Review of a Minibinder Design against an AcrR Family Transcriptional Regulator

The target is an AcrR family transcriptional regulator from Lactobacillaceae, possibly shown as a single domain.
Target sequence: MSLEQYQLTDAKLVNHLFDLIEDGQKLESITVTQLCLKSGVSRKTFYRHYPSTQKIIEGFVNNSANEFIGILKETPVLCLNDFIDVFFKFWFDNKNRRRVLQNYELFSYTIHRLIVLKLLDIINLTESSNWQHLTLKQQSIFFEFCTGGLWSALNTQSMTITDLNANFVIKSLFQPNN
Starting binder, 68 residues: GPTPRERRAARRMRRIIDEYDRKVDDLKRDFKENNDPDDDDAIRDLLDRLDEVYLLAFFAIFFNFALN
Nothing here was measured in a laboratory: the structures and the effects on binding are all computed predictions.

The first mutant puts glutamine in place of Met13, on the binder's first helix. In the parent sequence, here the starting binder, Met13 packs against the target's Leu72 and Val77. The complex between the target and the glutamine mutant is predicted to bind less tightly than the parent sequence, which stays as it is. Gln13 keeps only marginal contact with the target's Leu72, Pro76 and Val77. Binder residue Ile17 also loses its packing on the target's Ile69, while Ala57 gains some there. A likely reason is that a polar side chain suits this greasy patch less well than methionine.

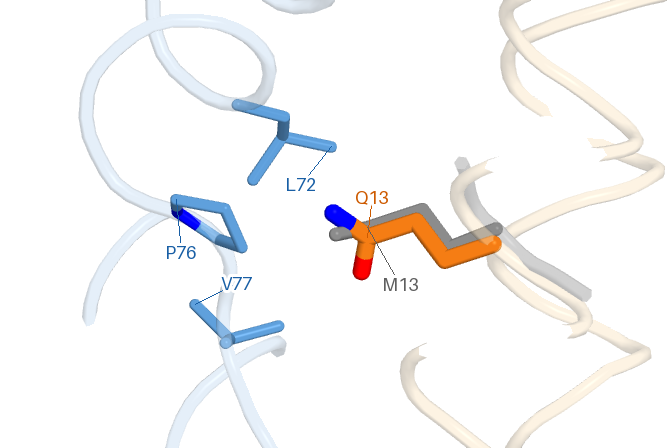
Glutamine in place of Met13 on the binder, with the old side chain in gray, the new one in orange and target residues Leu72, Pro76 and Val77 in blue. Dashes in these pictures mark polar contacts in a single prediction; the description keeps to bonds found in a majority of the models.

The next mutant carries two replacements: phenylalanine in place of Ile16 on the first helix, and arginine in place of Leu67 near the end of the second. Ile16 only grazes the target's Leu125. Leu67 packs on the target's Ser128, Trp131 and Phe142, and its backbone hydrogen-bonds to Asn130. Re: this pair on this binder, the prediction is that it binds the target far more loosely, and neither replacement is kept. The model finds no dependable placement for the mutant, so new contacts can't be read. Arginine's charge probably sits badly beside Trp131 and Phe142, but the pair can't be separated.

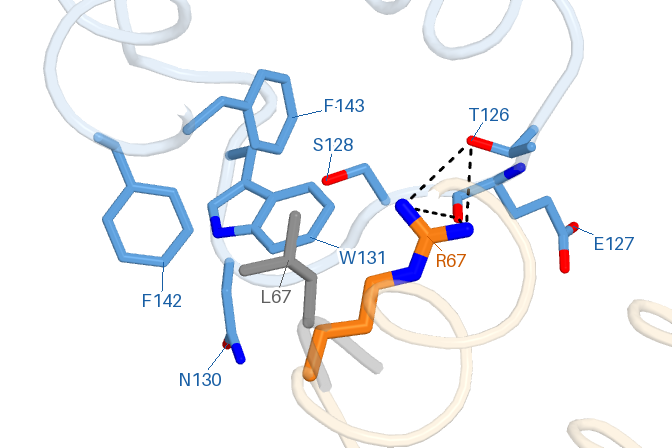
Arginine in place of Leu67 on the binder, near target residues Thr126, Glu127, Ser128, Asn130, Trp131, Phe142 and Phe143.

Two replacements come together again: glutamine in place of Glu6 on the first helix, and leucine in place of Ala66 on the second. Glu6 packs on the target's Leu78, and Ala66 makes only slight contact with Leu80. With both in place, the binder may well bind the target more avidly, by prediction, and both enter the parent sequence. Gln6 still rests on Leu78, while Leu66 now packs on the target's Phe142, Cys146 and Phe174. The larger hydrophobic side chain is a plausible source of the gain, though the loss of charge at position 6 could contribute.

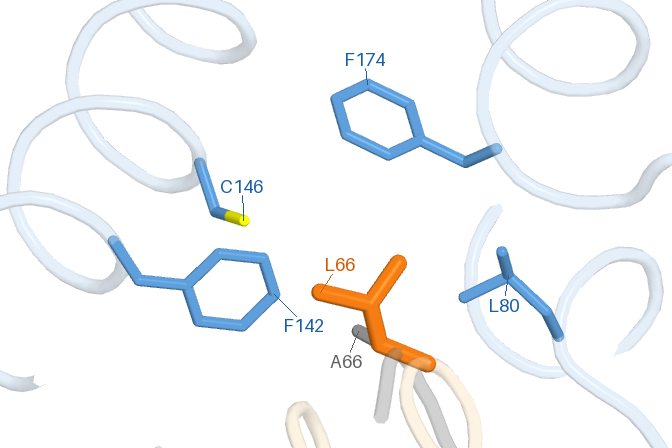
Leucine in place of Ala66 on the binder, with target residues Leu80, Phe142, Cys146 and Phe174.

Next is leucine in place of Phe62, on the second helix, where the phenylalanine packs on the target's Phe83. It seems that this replacement, when placed in the parent sequence, is inconsequential for predicted binding, and it is not carried forward. Leu62 still packs on Phe83 and adds the target's Leu150. Elsewhere, the binder's Tyr20 gives up a hydrogen bond to the target's Asn66 and shifts its packing from Ile69 to Leu125, while the binder's Leu66 picks up Leu80. One hydrophobic side chain stands in for another, which may be why so little changes overall.

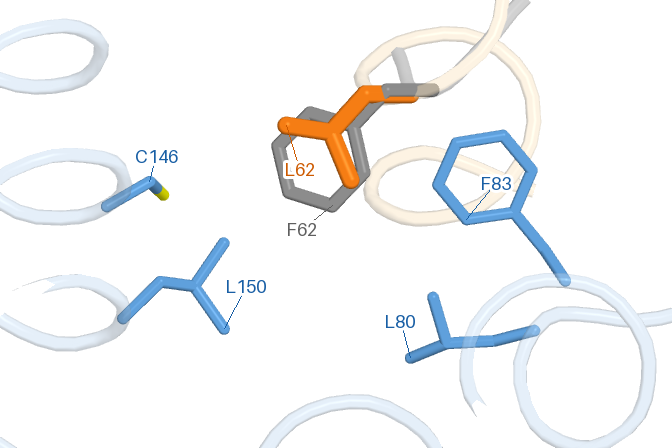
Leucine in place of Phe62 on the binder, with target residues Leu80, Phe83, Cys146 and Leu150.

The following mutant has three replacements on the second helix: tryptophan in place of Arg44, leucine in place of Tyr54 and glutamate in place of Leu66. Arg44 packs on the target's His49, Tyr54 on Asn62 and Asn66, and Leu66 on Phe142, Cys146 and Phe174. Here's my read on the trio: probably a large loss in predicted affinity, so the parent sequence is unchanged. No trustworthy pose emerges to show where the new side chains go. Glutamate would bring a negative charge to a hydrophobic patch, a likely problem, but the other two may share the blame.

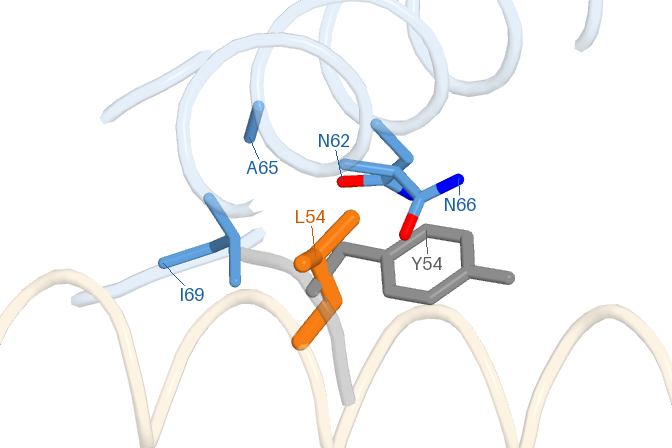
Leucine in place of Tyr54 on the binder, with target residues Asn62, Ala65, Asn66 and Ile69.

Tryptophan in place of Glu52 is now paired with lysine in place of Phe62, both on the second helix. Glu52 forms a salt bridge with the target's Lys118, and Phe62 packs on Phe83. Predicted affinity after this pair of replacements stands far below that of the parent sequence, which is retained. The modelled complex is too uncertain to yield contacts. Tryptophan can't answer the charge of Lys118, and lysine is a poor match for Phe83; either or both could account for the drop.

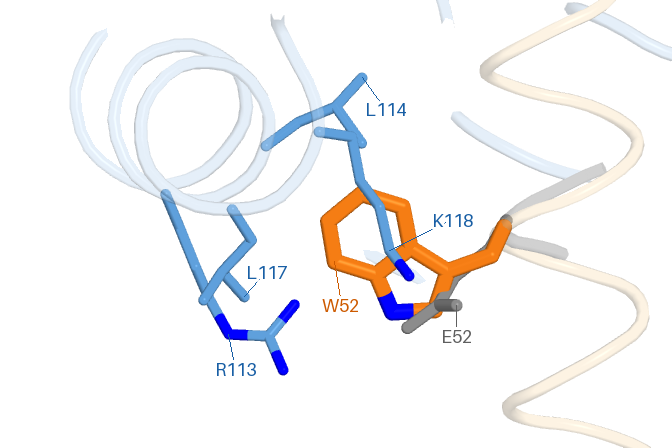
Tryptophan in place of Glu52 on the binder, laid onto the earlier design's pose, with target residues Arg113, Leu114, Leu117 and Lys118.

A single replacement follows: tyrosine in place of Ala57, midway along the second helix, where the alanine scarcely reaches the target's Ile69. The complex between the target and the tyrosine mutant is predicted to bind more tightly than the parent sequence, so Tyr57 is carried forward. It packs on the target's Leu125. Around it, the binder's Ile61 gains Ile69 and Leu66 gains Leu80, while Met13 loses Leu72 and Ile17 loses Ile69. A large aromatic side chain probably covers hydrophobic surface that alanine is too small to reach.

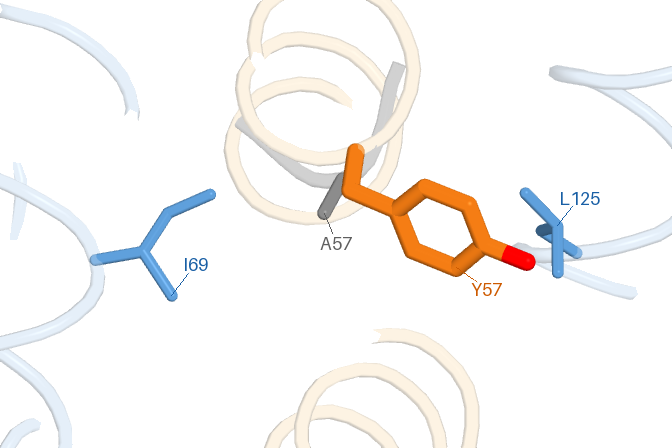
Tyrosine in place of Ala57 on the binder, with target residues Ile69 and Leu125.

Valine in place of Leu56 and aspartate in place of Phe59 come next, again on the second helix. Leu56 packs on the target's Asp121, Ile122 and Leu125, and Phe59 on Ile111, Leu114, Ile122 and Thr147. Re: this pair on this binder, the modelled mutant binds the target far more loosely, and the parent sequence stands. Its pose is not reliable enough to describe. Aspartate's charge likely fits poorly among those mostly hydrophobic neighbors, though the trimmed side chain at position 56 is not cleared.

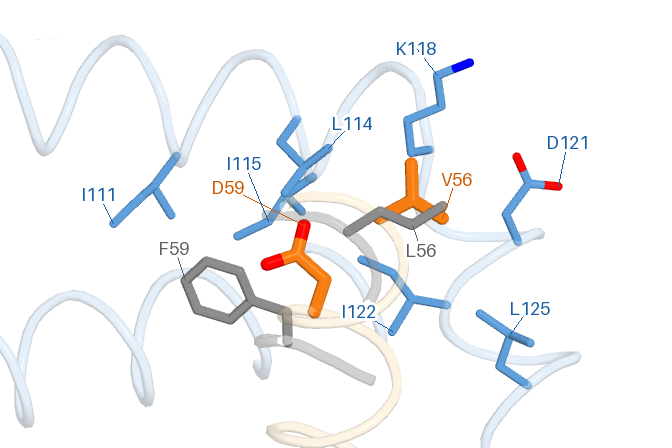
Aspartate in place of Phe59 and valine in place of Leu56 on the binder, laid onto the earlier design's pose, with target residues Ile111, Leu114, Ile115, Lys118, Asp121, Ile122 and Leu125.

The next mutant has isoleucine in place of Gln6 and tyrosine in place of Glu52. Gln6 packs on the target's Leu78; Glu52 packs on Lys118 and forms a salt bridge with it. With these two, the binder may well bind the target much less avidly, according to the prediction, and neither is kept. Ile6 touches Leu78 and Cys79, and Tyr52 packs on Lys118 and hydrogen-bonds to Asp121. Meanwhile the binder's Pro2 and Phe65 lose Leu78, and Phe58 loses Phe83. Losing the charge pair with Lys118 is a reasonable suspect, but the pair leaves it unproven.

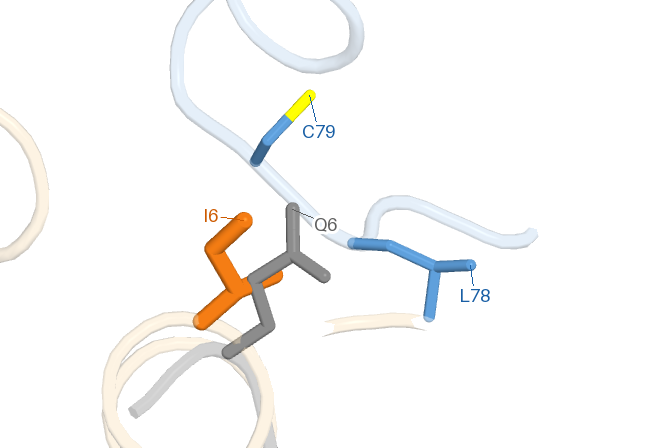
Isoleucine in place of Gln6 on the binder, with target residues Leu78 and Cys79.

Three replacements arrive together: arginine in place of Asp25, phenylalanine in place of Tyr57 and leucine in place of Phe62. Asp25, on the first helix, has no steady contact with the target. Tyr57 packs on the target's Leu125, and Phe62 on Leu80, Phe83 and Leu150. It seems that this trio, when placed in the parent sequence, is favorable to predicted binding, and all three are carried forward. Phe57 keeps Leu125, Leu62 keeps Phe83 and Leu150, Arg25 still touches nothing steadily, and the binder's Phe63 gains Phe142. These contacts hardly explain the gain, and it can't be assigned to any one replacement.

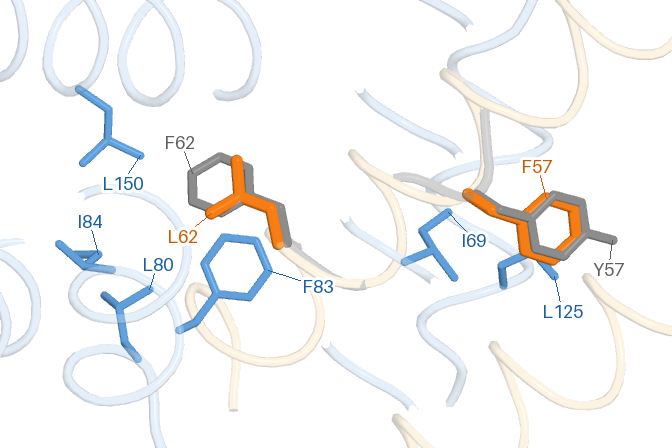
Leucine in place of Phe62 and phenylalanine in place of Tyr57 on the binder, with target residues Ile69, Leu80, Phe83, Ile84, Leu125 and Leu150.

Now arginine in place of Ile16, tyrosine in place of Leu47 and leucine in place of Ile61 are tried together. Ile16 packs on the target's Leu125, Leu47 on Tyr6, and Ile61 on Ile69, Leu72 and Phe83. Here's my read on the three: probably a large loss in predicted affinity, and the parent sequence remains. Arg16 gains a side-chain hydrogen bond to the backbone of Leu125 and a salt bridge with Glu127, and Tyr47 reaches Leu3 as well as Tyr6. Leu61, however, keeps only Ile69, and the binder's Phe58 loses Phe83. The thinner hydrophobic packing may outweigh the new polar contacts.

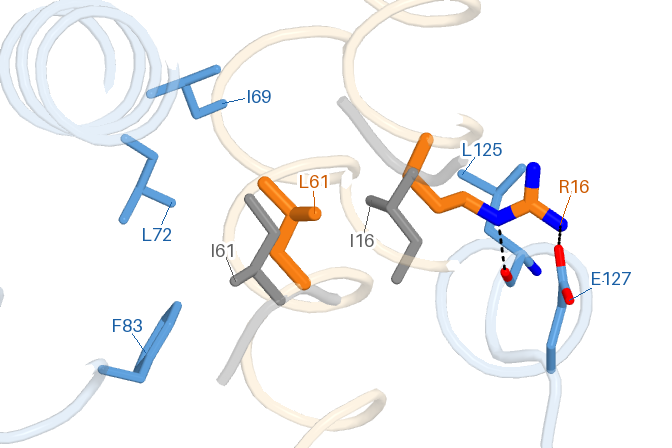
Leucine in place of Ile61 and arginine in place of Ile16 on the binder, with target residues Ile69, Leu72, Phe83, Leu125 and Glu127.

Two positions on the first helix change next, with valine in place of both Gln6 and Ile17. Gln6 packs on the target's Leu78, and Ile17 on Lys73. Predicted affinity after these replacements stands far below that of the parent sequence, so both are dropped. Yet Val6 still packs on Leu78 and Val17 on Lys73. The contacts don't explain so large a fall, and the pair doesn't show which position matters more.

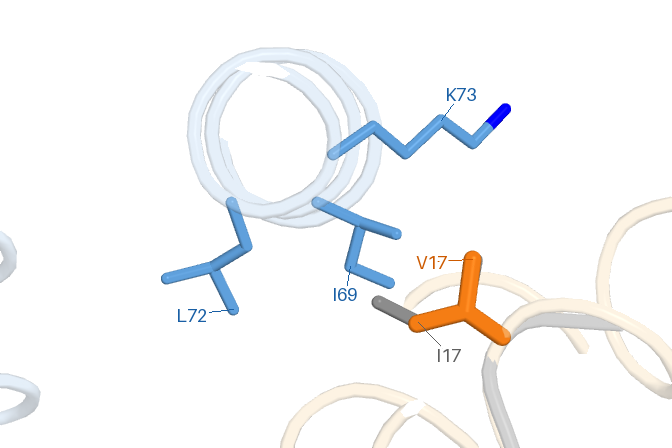
Valine in place of Ile17 on the binder, with target residues Ile69, Leu72 and Lys73.

Serine in place of Phe65 stands alone in the next mutant. Near the end of the second helix, Phe65 packs on the target's Val77, Leu78, Cys79, Leu80 and Phe83. The complex between the target and the serine mutant is predicted to bind far less tightly than the parent sequence, which is kept. Ser65 holds on to Phe83 alone. The binder's Phe58 also loses Phe83, and Leu66 loses Leu80. Serine is probably too small and too polar to fill the space left by the aromatic ring.

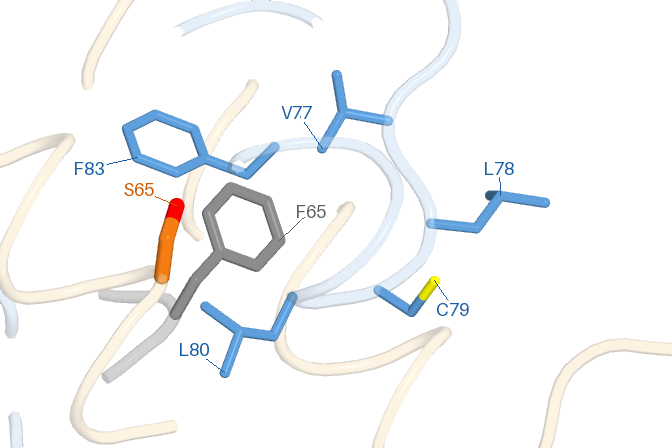
Serine in place of Phe65 on the binder, with target residues Val77, Leu78, Cys79, Leu80 and Phe83.

The following mutant combines leucine in place of Tyr20, leucine in place of Asp38 and glutamate in place of Asp40. Tyr20 hydrogen-bonds to the target's Asn66 and packs on Ile69. Asp38, in the loop between the helices, packs on Met1 and shares a backbone-to-backbone hydrogen bond with it. Asp40's side chain hydrogen-bonds to the backbone of Met1 and forms a salt bridge with Arg48. Re: this trio on this binder, the prediction is much looser binding to the target, and none is adopted. No dependable pose shows what replaces those contacts. Leucine can't supply tyrosine's hydrogen-bonding group, which may matter, but the three effects are inseparable.

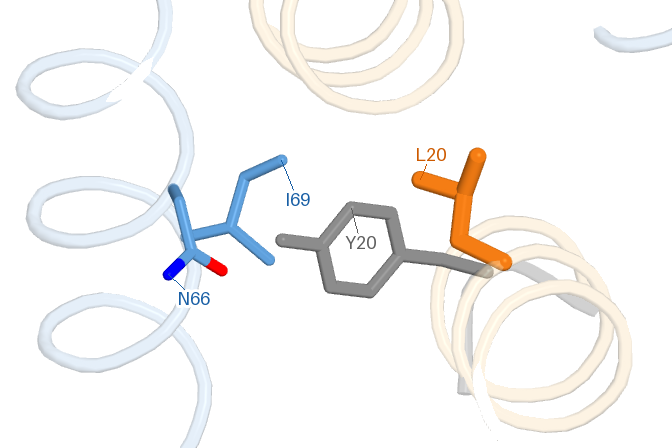
Leucine in place of Tyr20 on the binder, laid onto the earlier design's pose, with target residues Asn66 and Ile69.

Glutamate in place of Ala10, asparagine in place of Asp21 and asparagine in place of Asp40 are introduced together. Ala10 lightly brushes the target's Val77 and Leu78, Asp21 forms a salt bridge with Lys73, and Asp40 has the Met1 and Arg48 contacts just described. With these three, the binder may well bind the target far less avidly, by prediction, and the parent sequence stays. The model again gives no pose worth reading. Asparagine is neutral, so both salt bridges would lose their negative partner, a likely but unisolated cause.

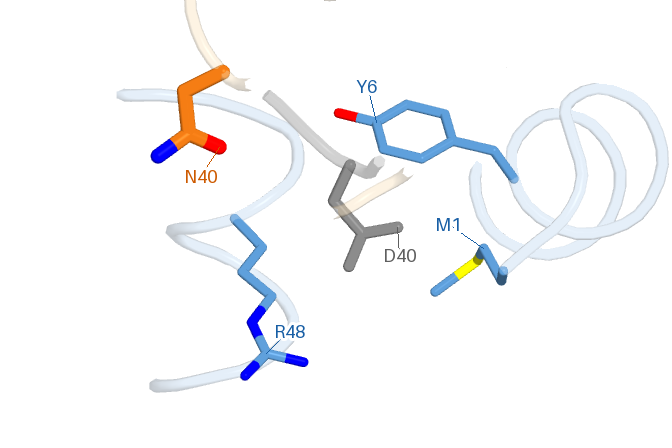
Asparagine in place of Asp40 on the binder, laid onto the earlier design's pose, with target residues Met1, Tyr6 and Arg48.

The best design overall is therefore the parent sequence as it stood after the arginine 25, phenylalanine 57 and leucine 62 replacements, which also carries Gln6 and Leu66. It is predicted to bind far better than the starting binder.
Final binder: GPTPRQRRAARRMRRIIDEYDRKVRDLKRDFKENNDPDDDDAIRDLLDRLDEVYLLFFFAILFNFLLN

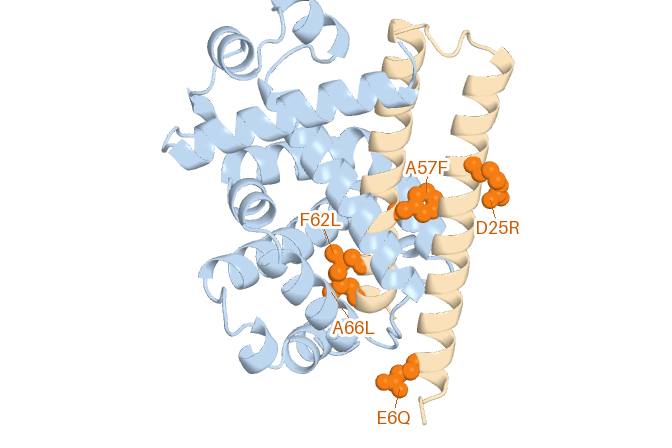
The whole final complex, with the target in pale blue, the binder in pale orange and the side chains that differ from the start as orange spheres.

What this target wants, as far as the predictions show, is a binder whose second helix presents a broad hydrophobic face. Binder residues Leu56 through Phe63 and Phe65 through Leu67 carry most of it, meeting target residues such as Phe83, Leu125 and Phe142. The clearest evidence is at position 65, where serine alone is costly, and at position 57, where tyrosine alone beats alanine; phenylalanine also serves there, within a favorable trio. Position 62 accepts phenylalanine or leucine. Leucine at 66 belongs to a favorable pair. Charged side chains at 59, 62, 66 and 67 appear only in mutants that fare far worse, always with other replacements, so avoiding them is sensible rather than proven.

On the first helix, the predictions favor methionine over glutamine at position 13. Keeping Gln6, Ile16 and Ile17 is the cautious choice, since the alternatives tried from the later parent sequences all fall in losing combinations, and the contacts don't say why at 6 and 17. The gain that came with Arg25 is likewise unexplained by contacts.

Around the hydrophobic face, the predictions favor keeping acidic side chains opposite the target's basic ones: Asp21 for Lys73, Asp40 for Arg48 and Glu52 for Lys118. Neither tryptophan nor tyrosine succeeds at 52, nor glutamate or asparagine at 40, though each was tested in company. The surest next steps are single replacements at these positions, which would show which ones truly matter.